An exposed β-strand poses an awkward chemical problem: water already satisfies its backbone, so a binder must replace those hydrogen bonds while accommodating the greasy and charged side chains nearby. Such a strand ran through this site on the BirA family biotin operon repressor/biotin ligase from Ekhidna. All structures and binding changes here were predicted computationally, and none was confirmed by measurement.

Target: MHKIFAKPLFLGKKVDFLPQCHSTNDELLLLVKNSVVQEGSVIYTDHQLKGRGQRGNVWFDELGKNVLMSILLRPKFLSPTKQFYLNLITGLAIVDVLGEVLEGKVELKWPNDVYVNDRKIAGILIESNLRGTSLESAVIGIGLNVNQSGFNMHGATSLSLESGKHHDRFKLMELVVAQLEKWYLKLKGSNYEVILESYHDLLMWRGELHAFKGVAGTFKGEIVGINQHGNLAINVDGKLQYFGLKEVEFIN

Starting binder, 67 residues: DEKKYLVRYTNSNGDVITTLIVIDKDGDIRLINDSFDSDDDVKIIKPEGAPEQQALEFVKELYKDDE

Modelled complex:
């Protein structure tokens, strides 16, 4: 079934629903590999299979409670070394939408999570293909907890739990894509400083002393921000140290 | 059967850059963002071996013009 998002100017003008899939990122990556896919194309689903083949004991009435979508960008203007900016603008877009609904503090946990009051509400997964030294495509995967109320793990929440009301998932997807388009146009205009400042203002634990686990063990430090390579900057005993993906774990 | 590689590269300015890549069965390379607390063990790149050397050379080429 073919749908569109009306609010964005050019993103979300082909929106496809799959009742279930392994992951929306995988489906969109495969589609891009095998056919001509327009920038801004979206795939969303009610349920992602996590490599087990069957959903275990999940009831069907829990299906379709969350945003599970992927969107295609073709950011050829962006140096691959700045690819992390796609993650920044996606996080900012999600926070913009949640800020219209929630009164609580919505924060970005480096590198790819959205938090409300120390609980995860959304995750971002970006997979990019290159052609030579150019970003040919980027698949932006977004998982946002909307109407789910039961979680097996402490540390997760949903928009319905935080707001006390039911929300329209399709409307939320449209709003997120509209905000992503706004930030994407700023990125295309090379407004790196504005994006980075906005991200820093929302960066979870920034300016606060917390515990972390690195390769060499547990330490305490204060997040300062991210550097020009997208690495996390932590002040440890008066010395600024930098951490890349998979190099540091947040300890609550 | 995709394999994830965490590649550490130090540029000419002394900055350490960490890049997470996937190499698929066809040899195609993707960049990914993924957190420390995600599900899979990630292989740390050393400069030996054909797939590890491919990953290192890819990252070096990617960053050679950002200095």
């Amino acid at each position: 079934m073919h749908k569109i998002f009306a609010k964005p100017l050019f993103l979300g003008k082909k929106v496809d629903f799959l009742p279930q899939c392994h992951s929306t990122n995988d489906e969109l990556l495969l589609l891009v590999k095998n056919s001509v896919v327009q920038e801004g194309s979206v795939i969303y689903t009610d349920h992602q299979l996590k490599g087990r083949g069957q959903r275990g004991n999940v009831w069907f009435d829990e299906l379709g409670k969350n945003v599970l979508m992927s969107i295609l960008l073709r950011p050829k203007f962006l140096s691959p070394t700045k690819q992390f900016y796609l993650n920044l603008i996606t996080g900012l877009a999600i926070v913009d939408v949640l800020g219209e609904v929630l009164e609580g503090k919505v924060e970005l946990k480096w590198p790819n999570d959205v938090y409300v009051n120390d609980r995860k509400i959304a995750g971002i997964l970006i997979e990019s293909n290159l052609r030579g030294t150019s970003l040919e495509s980027a698949v932006i995967g977004i998982g946002l907890n909307v109407n789910q109320s039961g979680f097996n793990m402490h540390g997760a929440t949903s928009l319905s739990l935080e707001s006390g009301k039911h929300h329209d998932r399709f409307k939320l997807m449209e709003l997120v894509v509209a905000q992503l388009e706004k930030w994407y146009l700023k990125l295309k205009g090379s407004n790196y400083e504005v994006i980075l400042e906005s991200y820093h203002d929302l960066l979870m634990w920034r300016g606060e002393l917390h515990a972390f686990k690195g390769v060499a063990g547990t330490f305490k430090g204060e997040i300062v921000g991210i550097n020009q390579h997208g690495n996390l900057a932590i002040n440890v005993d008066g010395k600024l140290q930098y951490f890349g993906l998979k190099e540091v774990e947040f300890i609550n | 059967d995709e394999k994830k590689y965490l590649v550490r590269y130090t540029n000419s300015n002394g900055d350490v850059i960490t890049t997470l890549i996937v190499i698929d069965k066809d040899g195609d390379i993707r960049l990914i963002n993924d957190s420390f607390d995600s599900d899979d063990d990630v292989k740390i790149i050393k400069p030996e071996g054909a797939p590890e050397q491919q990953a290192l050379e890819f990252v070096k080429e990617l960053y050679k013009d950002d200095e």

The binder paired its third strand with target Ile126 and Ser128, flanked by its first two strands and its second helix.

## Trial 1: L31H, N33L, L62G

Binder Leu31 lay against target Gln83 and Leu130, Asn33 paired with target Ile126, and Leu62 touched target Pro80. With all three mutated, the complex was predicted to form less readily. No reliable binding arrangement emerged, leaving the individual effects unclear.

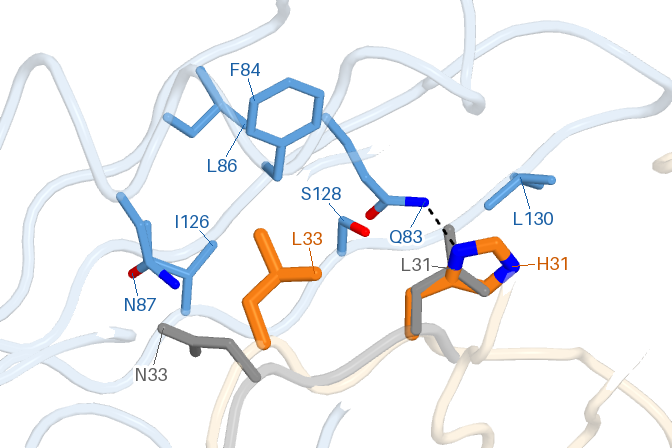
N33L and L31H near target Gln83, Ile126 and Leu130, with old side chains gray, new ones orange and target residues blue. The close-ups each come from a single predicted structure, whose polar contacts are dashed; the text follows the consensus of the predictions, so the two can differ.

## Trial 2: D15E, R30G

Binder Asp15 grazed target Gln228 and His229, while Arg30 lay across target Leu29 and Asn129 and formed a salt bridge with Glu127. Following these mutations, predicted binding was reduced. Glu15 hydrogen-bonded to both its neighbours, but Gly30 made almost no contact. Losing arginine's charge and packing probably outweighed the new bonds.

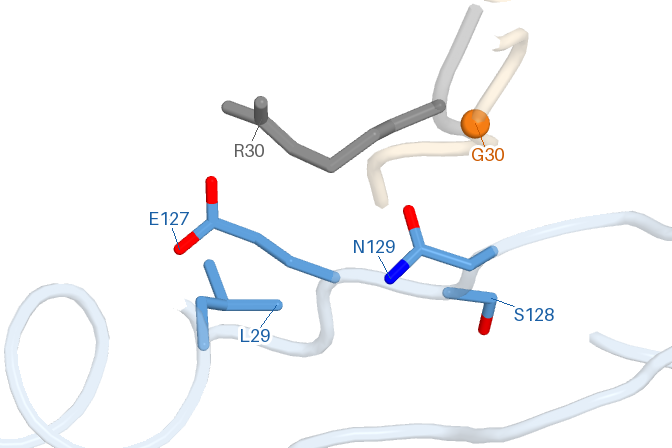
R30G beside target Leu29, Glu127 and Asn129.

## Trial 3: L31R, L62E

Both binder leucines, which covered target Leu130 and Pro80 respectively, became charged. The variant was predicted to lose a great deal of affinity. It could not be placed with confidence, but stripping water from charges against nonpolar surface is a plausible cost.

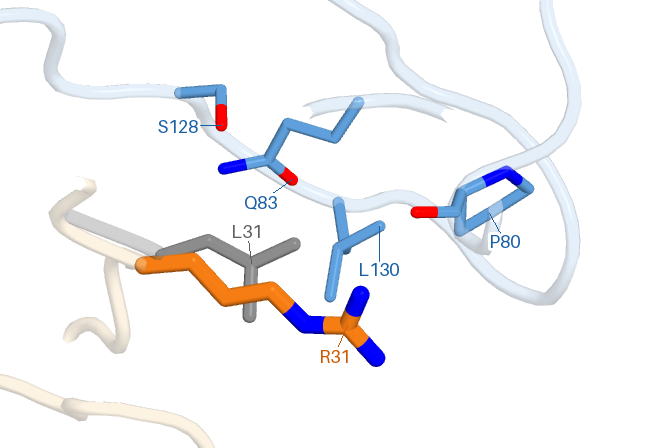
L31R among target Pro80, Gln83 and Leu130.

## Trial 4: R30Q, L62H

These mutations replaced the binder's partners for target Glu127 and Pro80. The complex was expected to form less readily. Its geometry was uncertain, though glutamine cannot make a salt bridge and histidine is more polar than leucine.

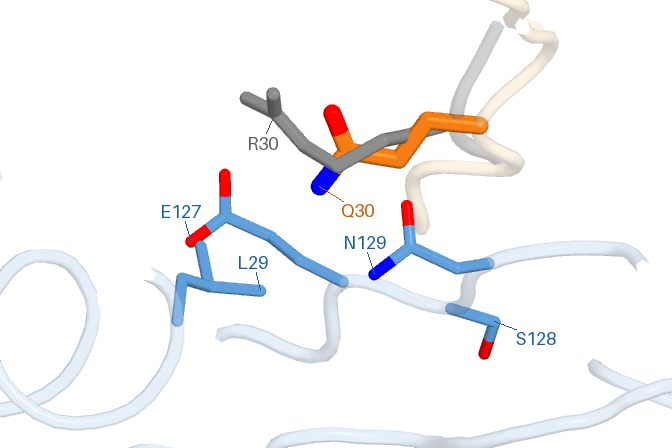
R30Q beside target Leu29, Glu127 and Asn129.

## Trial 5: S12P, L31I, E52Y

Binder Ser12 and Glu52 had no persistent target contacts, whereas Leu31 touched target Gln83 and Leu130 and paired with Ser128. Following these mutations, predicted binding was greatly enhanced, and this became the best design so far.

Ile31 kept leucine's contacts, Pro12 and Tyr52 made no lasting ones, and binder Ile29 gained a backbone hydrogen bond to target Leu130. Proline may have stiffened its loop, and isoleucine suits strands, but the contacts hardly explained so large a gain.

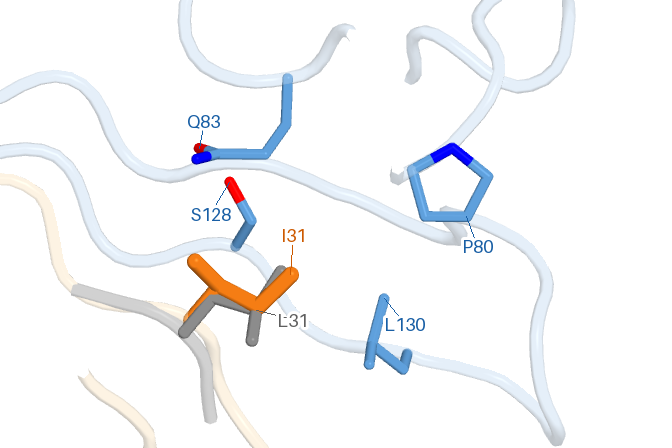
L31I among target Gln83, Ser128 and Leu130.

## Trial 6: L20Y, R30W, N33F

Binder Leu20 brushed target Leu245, Arg30 paired with target Glu127, and Asn33 now hydrogen-bonded to target Gln83 and Asn112 as well as Ile126. The variant was predicted to lose much affinity.

All three aromatics found packing, Phe33 against target Phe84, Asn87 and Pro111. However, the bonds to Glu127, Gln83 and Asn112 disappeared, as did binder Asp24's salt bridge to target Lys33. Added bulk apparently could not replace polar pairing.

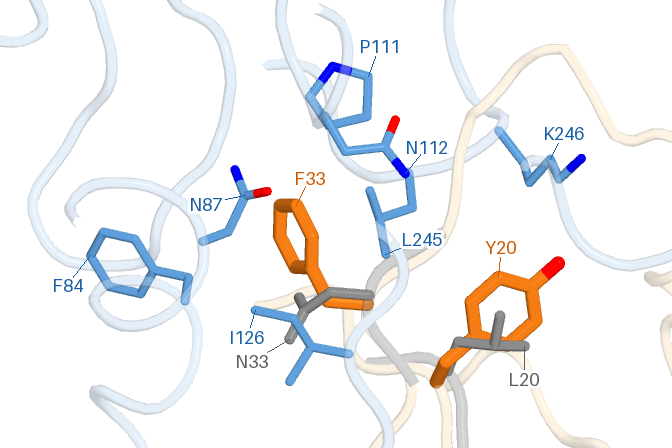
N33F and L20Y with target Phe84, Asn87, Leu245 and Lys246.

## Trial 7: L6M, D37S, D39V

Binder Leu6 rested on target Leu245 and Lys246, Asp37 sat near the like charge of target Asp113, and Asp39 grazed target Arg55. The mutated complex was predicted to form less readily. Ser37 removed the repulsion, but Met6 touched only Lys246 and Val39 merely brushed target Lys50. Lost packing, or less negative charge near basic target loops, may have been responsible.

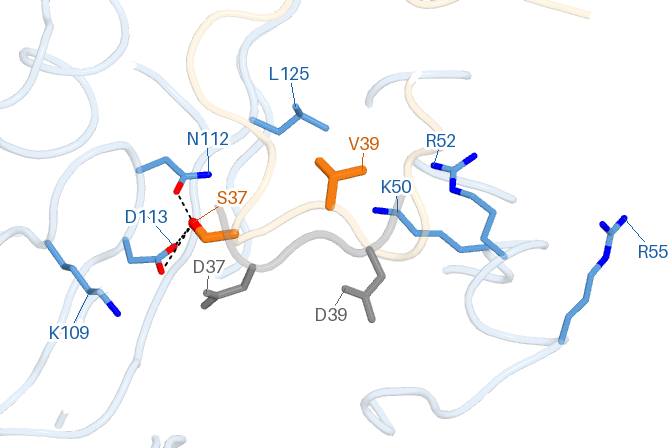
D37S and D39V near target Lys50, Arg55 and Asp113.

## Trial 8: T18Y, N33I

Binder Thr18 lay on target Gly244 and Leu245, and Asn33 bonded to target Gln83, Asn112 and Ile126. Following these mutations, predicted binding was sharply reduced. Tyr18 hydrogen-bonded to target Glu247. Ile33 met target Phe84 and Asn87 but, of its hydrogen bonds, kept only the one to Ile126. As with Phe33, this suggested a need for a small polar residue, although Tyr18 may have contributed.

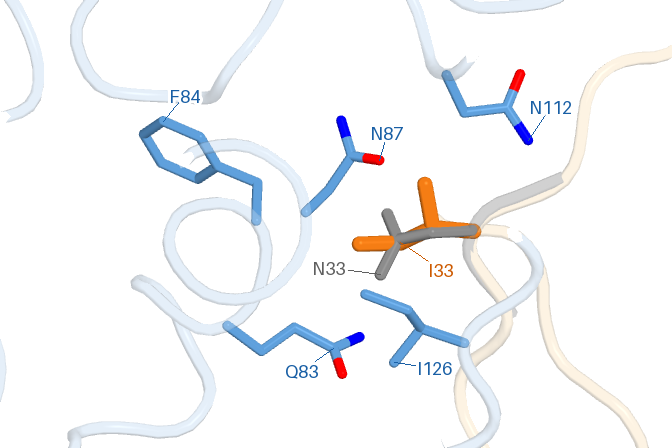
N33I among target Gln83, Phe84, Asn112 and Ile126.

## Trial 9: Y5F, I23V, I31L

Binder Tyr5 and Ile23 had no steady contacts, while Ile31 touched target Gln83, Ser128 and Leu130. The variant was predicted to keep roughly the same affinity, and was not carried forward. Leu31 reproduced isoleucine's contacts, and the other two stayed uninvolved. Either aliphatic residue seemed to serve, arguing against L31I alone explaining trial 5.

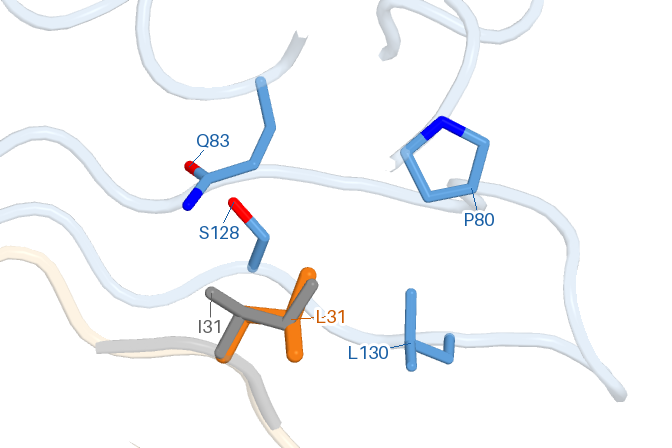
I31L among target Gln83, Ser128 and Leu130.

## Trial 10: K4E, F36Y

Binder Lys4 made no lasting contact, and Phe36 nestled against target Trp110, Leu245, Lys246 and Val248. With both mutated, the complex was expected to form less readily. Glu4 found no partner, and Tyr36 retained only Lys246. The hydroxyl probably fitted poorly in this largely nonpolar patch.

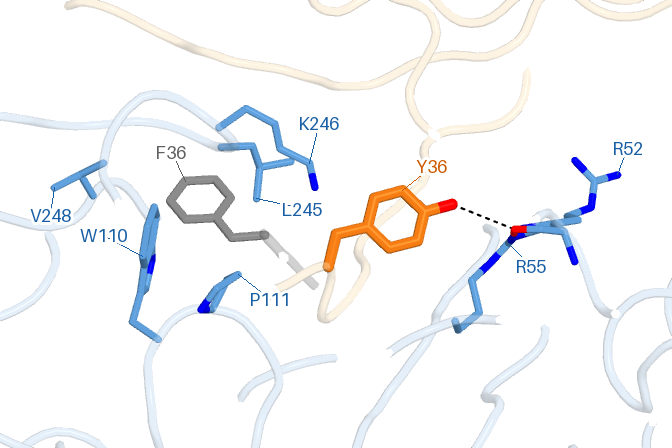
F36Y with target Trp110, Leu245, Lys246 and Val248.

## Trial 11: I17L, L20N

Binder Ile17 leaned on target His229, and Leu20 skimmed target Leu245. Following these mutations, predicted binding was greatly reduced. Leu17 still touched His229, and Asn20 grazed target Lys246. Such modest contact changes did not explain the loss; both replacements favor strands less and may have unsettled the binder's sheet.

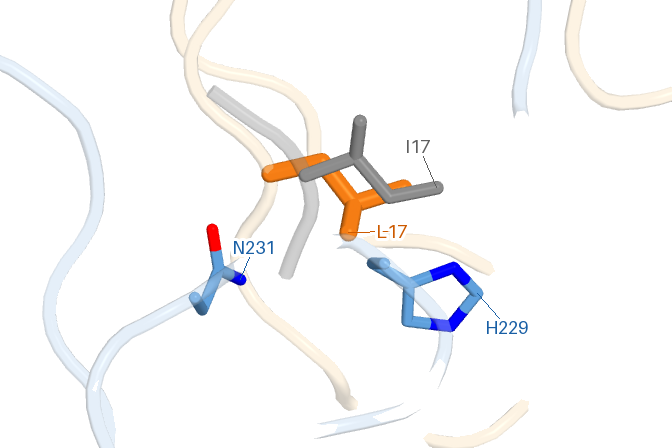
I17L beside target His229 and Asn231.

## Trial 12: K4W, D66V

Binder Lys4 had no steady partner, and Asp66 only brushed target Thr81 and His229. The variant was predicted to gain affinity and became the best design so far. Trp4 packed against target Arg52, Val66 settled on Thr81, and binder Glu67 gained a backbone hydrogen bond to target Gln228. Indoles stack well on arginine and valine suits threonine's methyl group, so either could have helped.

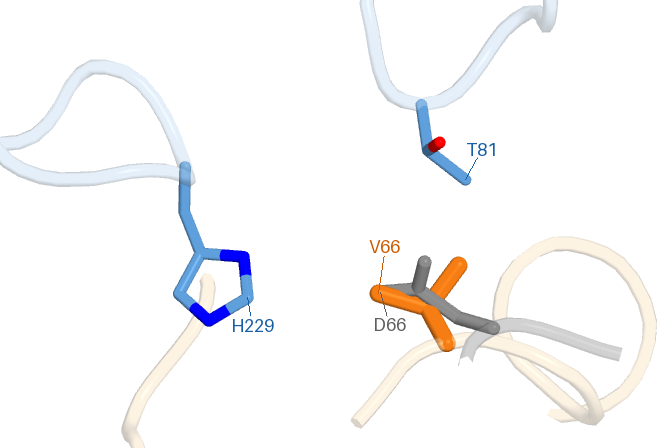
D66V near target Thr81 and His229.

## Trial 13: Y9F, T19Q, F58E

Binder Tyr9 and Thr19 lacked stable contacts, while Phe58 covered target Leu130 and Gly132. The complex was predicted to form about as readily, so the mutations were not kept. Phe9 and Glu58 made no steady contact, and binder Thr18 lost its hydrogen bond to target Glu247. New bonds from Gln19 to target Gln83 and from binder Asp15 to target Gln228 may have compensated.

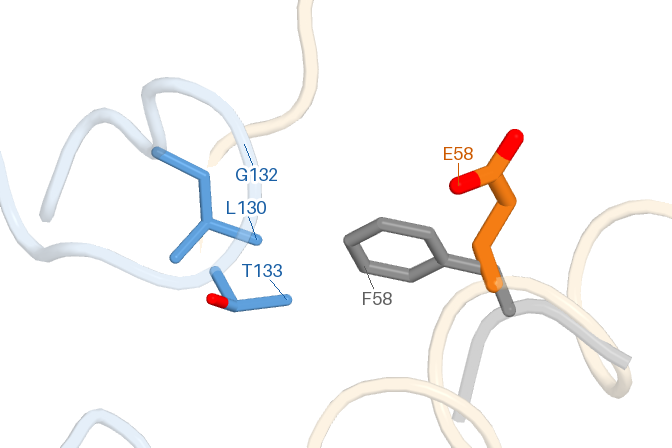
F58E near target Leu130, Gly132 and Thr133.

## Trial 14: T18V, T19Q, K46H

Binder Thr18 touched target Gly244 and hydrogen-bonded to Glu247; Thr19 and Lys46 had no regular partners. Following these mutations, predicted binding was reduced. Val18 packed against target Gly244 and Leu245 without that bond, Gln19 only grazed target Gln83, and His46 stayed uninvolved. Binder Ile17 also left target His229, so several uncompensated losses perhaps added up.

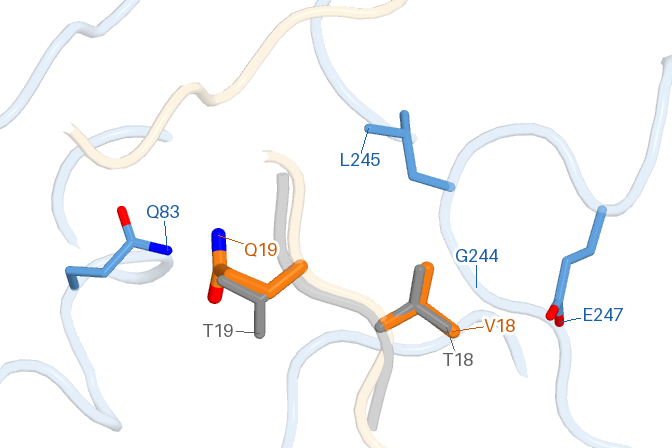
T18V and T19Q with target Gln83, Gly244 and Glu247.

## Trial 15: D34Q, D41E, L62V

Binder Asp34 touched target Leu125, Asp41 formed salt bridges with target Arg55 and Lys246, and Leu62 lay on target Pro80 and Thr133. The variant was predicted to lose affinity. Gln34 and Val62 kept those partners, but Glu41 merely packed against Lys246. Its extra methylene probably misplaced the carboxylate, costing both salt bridges.

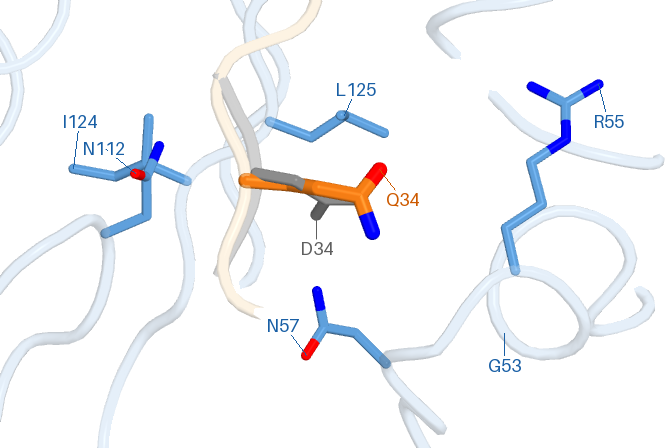
D34Q near target Arg55, Asn112 and Leu125.

## What the target wants

The best design overall came from trial 12, carried K4W, S12P, L31I, E52Y and D66V, and was predicted to bind far better than the start.

Final binder: DEKWYLVRYTNPNGDVITTLIVIDKDGDIRIINDSFDSDDDVKIIKPEGAPYQQALEFVKELYKDVE

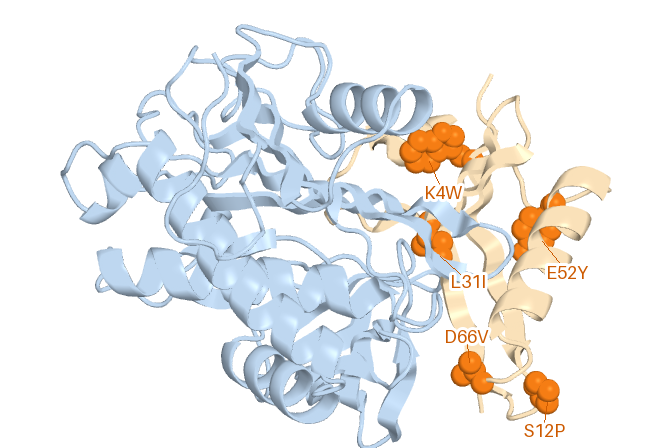
The final complex, target pale blue and binder pale orange, with side chains that differ from the start as orange spheres.

The predictions favored backbone pairing of binder positions 29, 31 and 33 with target Leu130, Ser128 and Ile126. Along that strand, they favored arginine at 30 for target Glu127, leucine or isoleucine at 31, and asparagine at 33 for target Gln83 and Asn112. Around it, the preferred binder residues were Asp41 between target Arg55 and Lys246, Phe36 near target Trp110, Leu62 on target Pro80, and Ile17, Thr18 and Leu20 in the second strand. Peripheral packing by Trp4 and Val66 accompanied a further predicted gain.

Because mutations always came in groups, each preference remained an inference. The predictions argued against polar or charged residues at 31 and 62, hydrophobic ones at 33, and trading a well-placed salt bridge for extra bulk.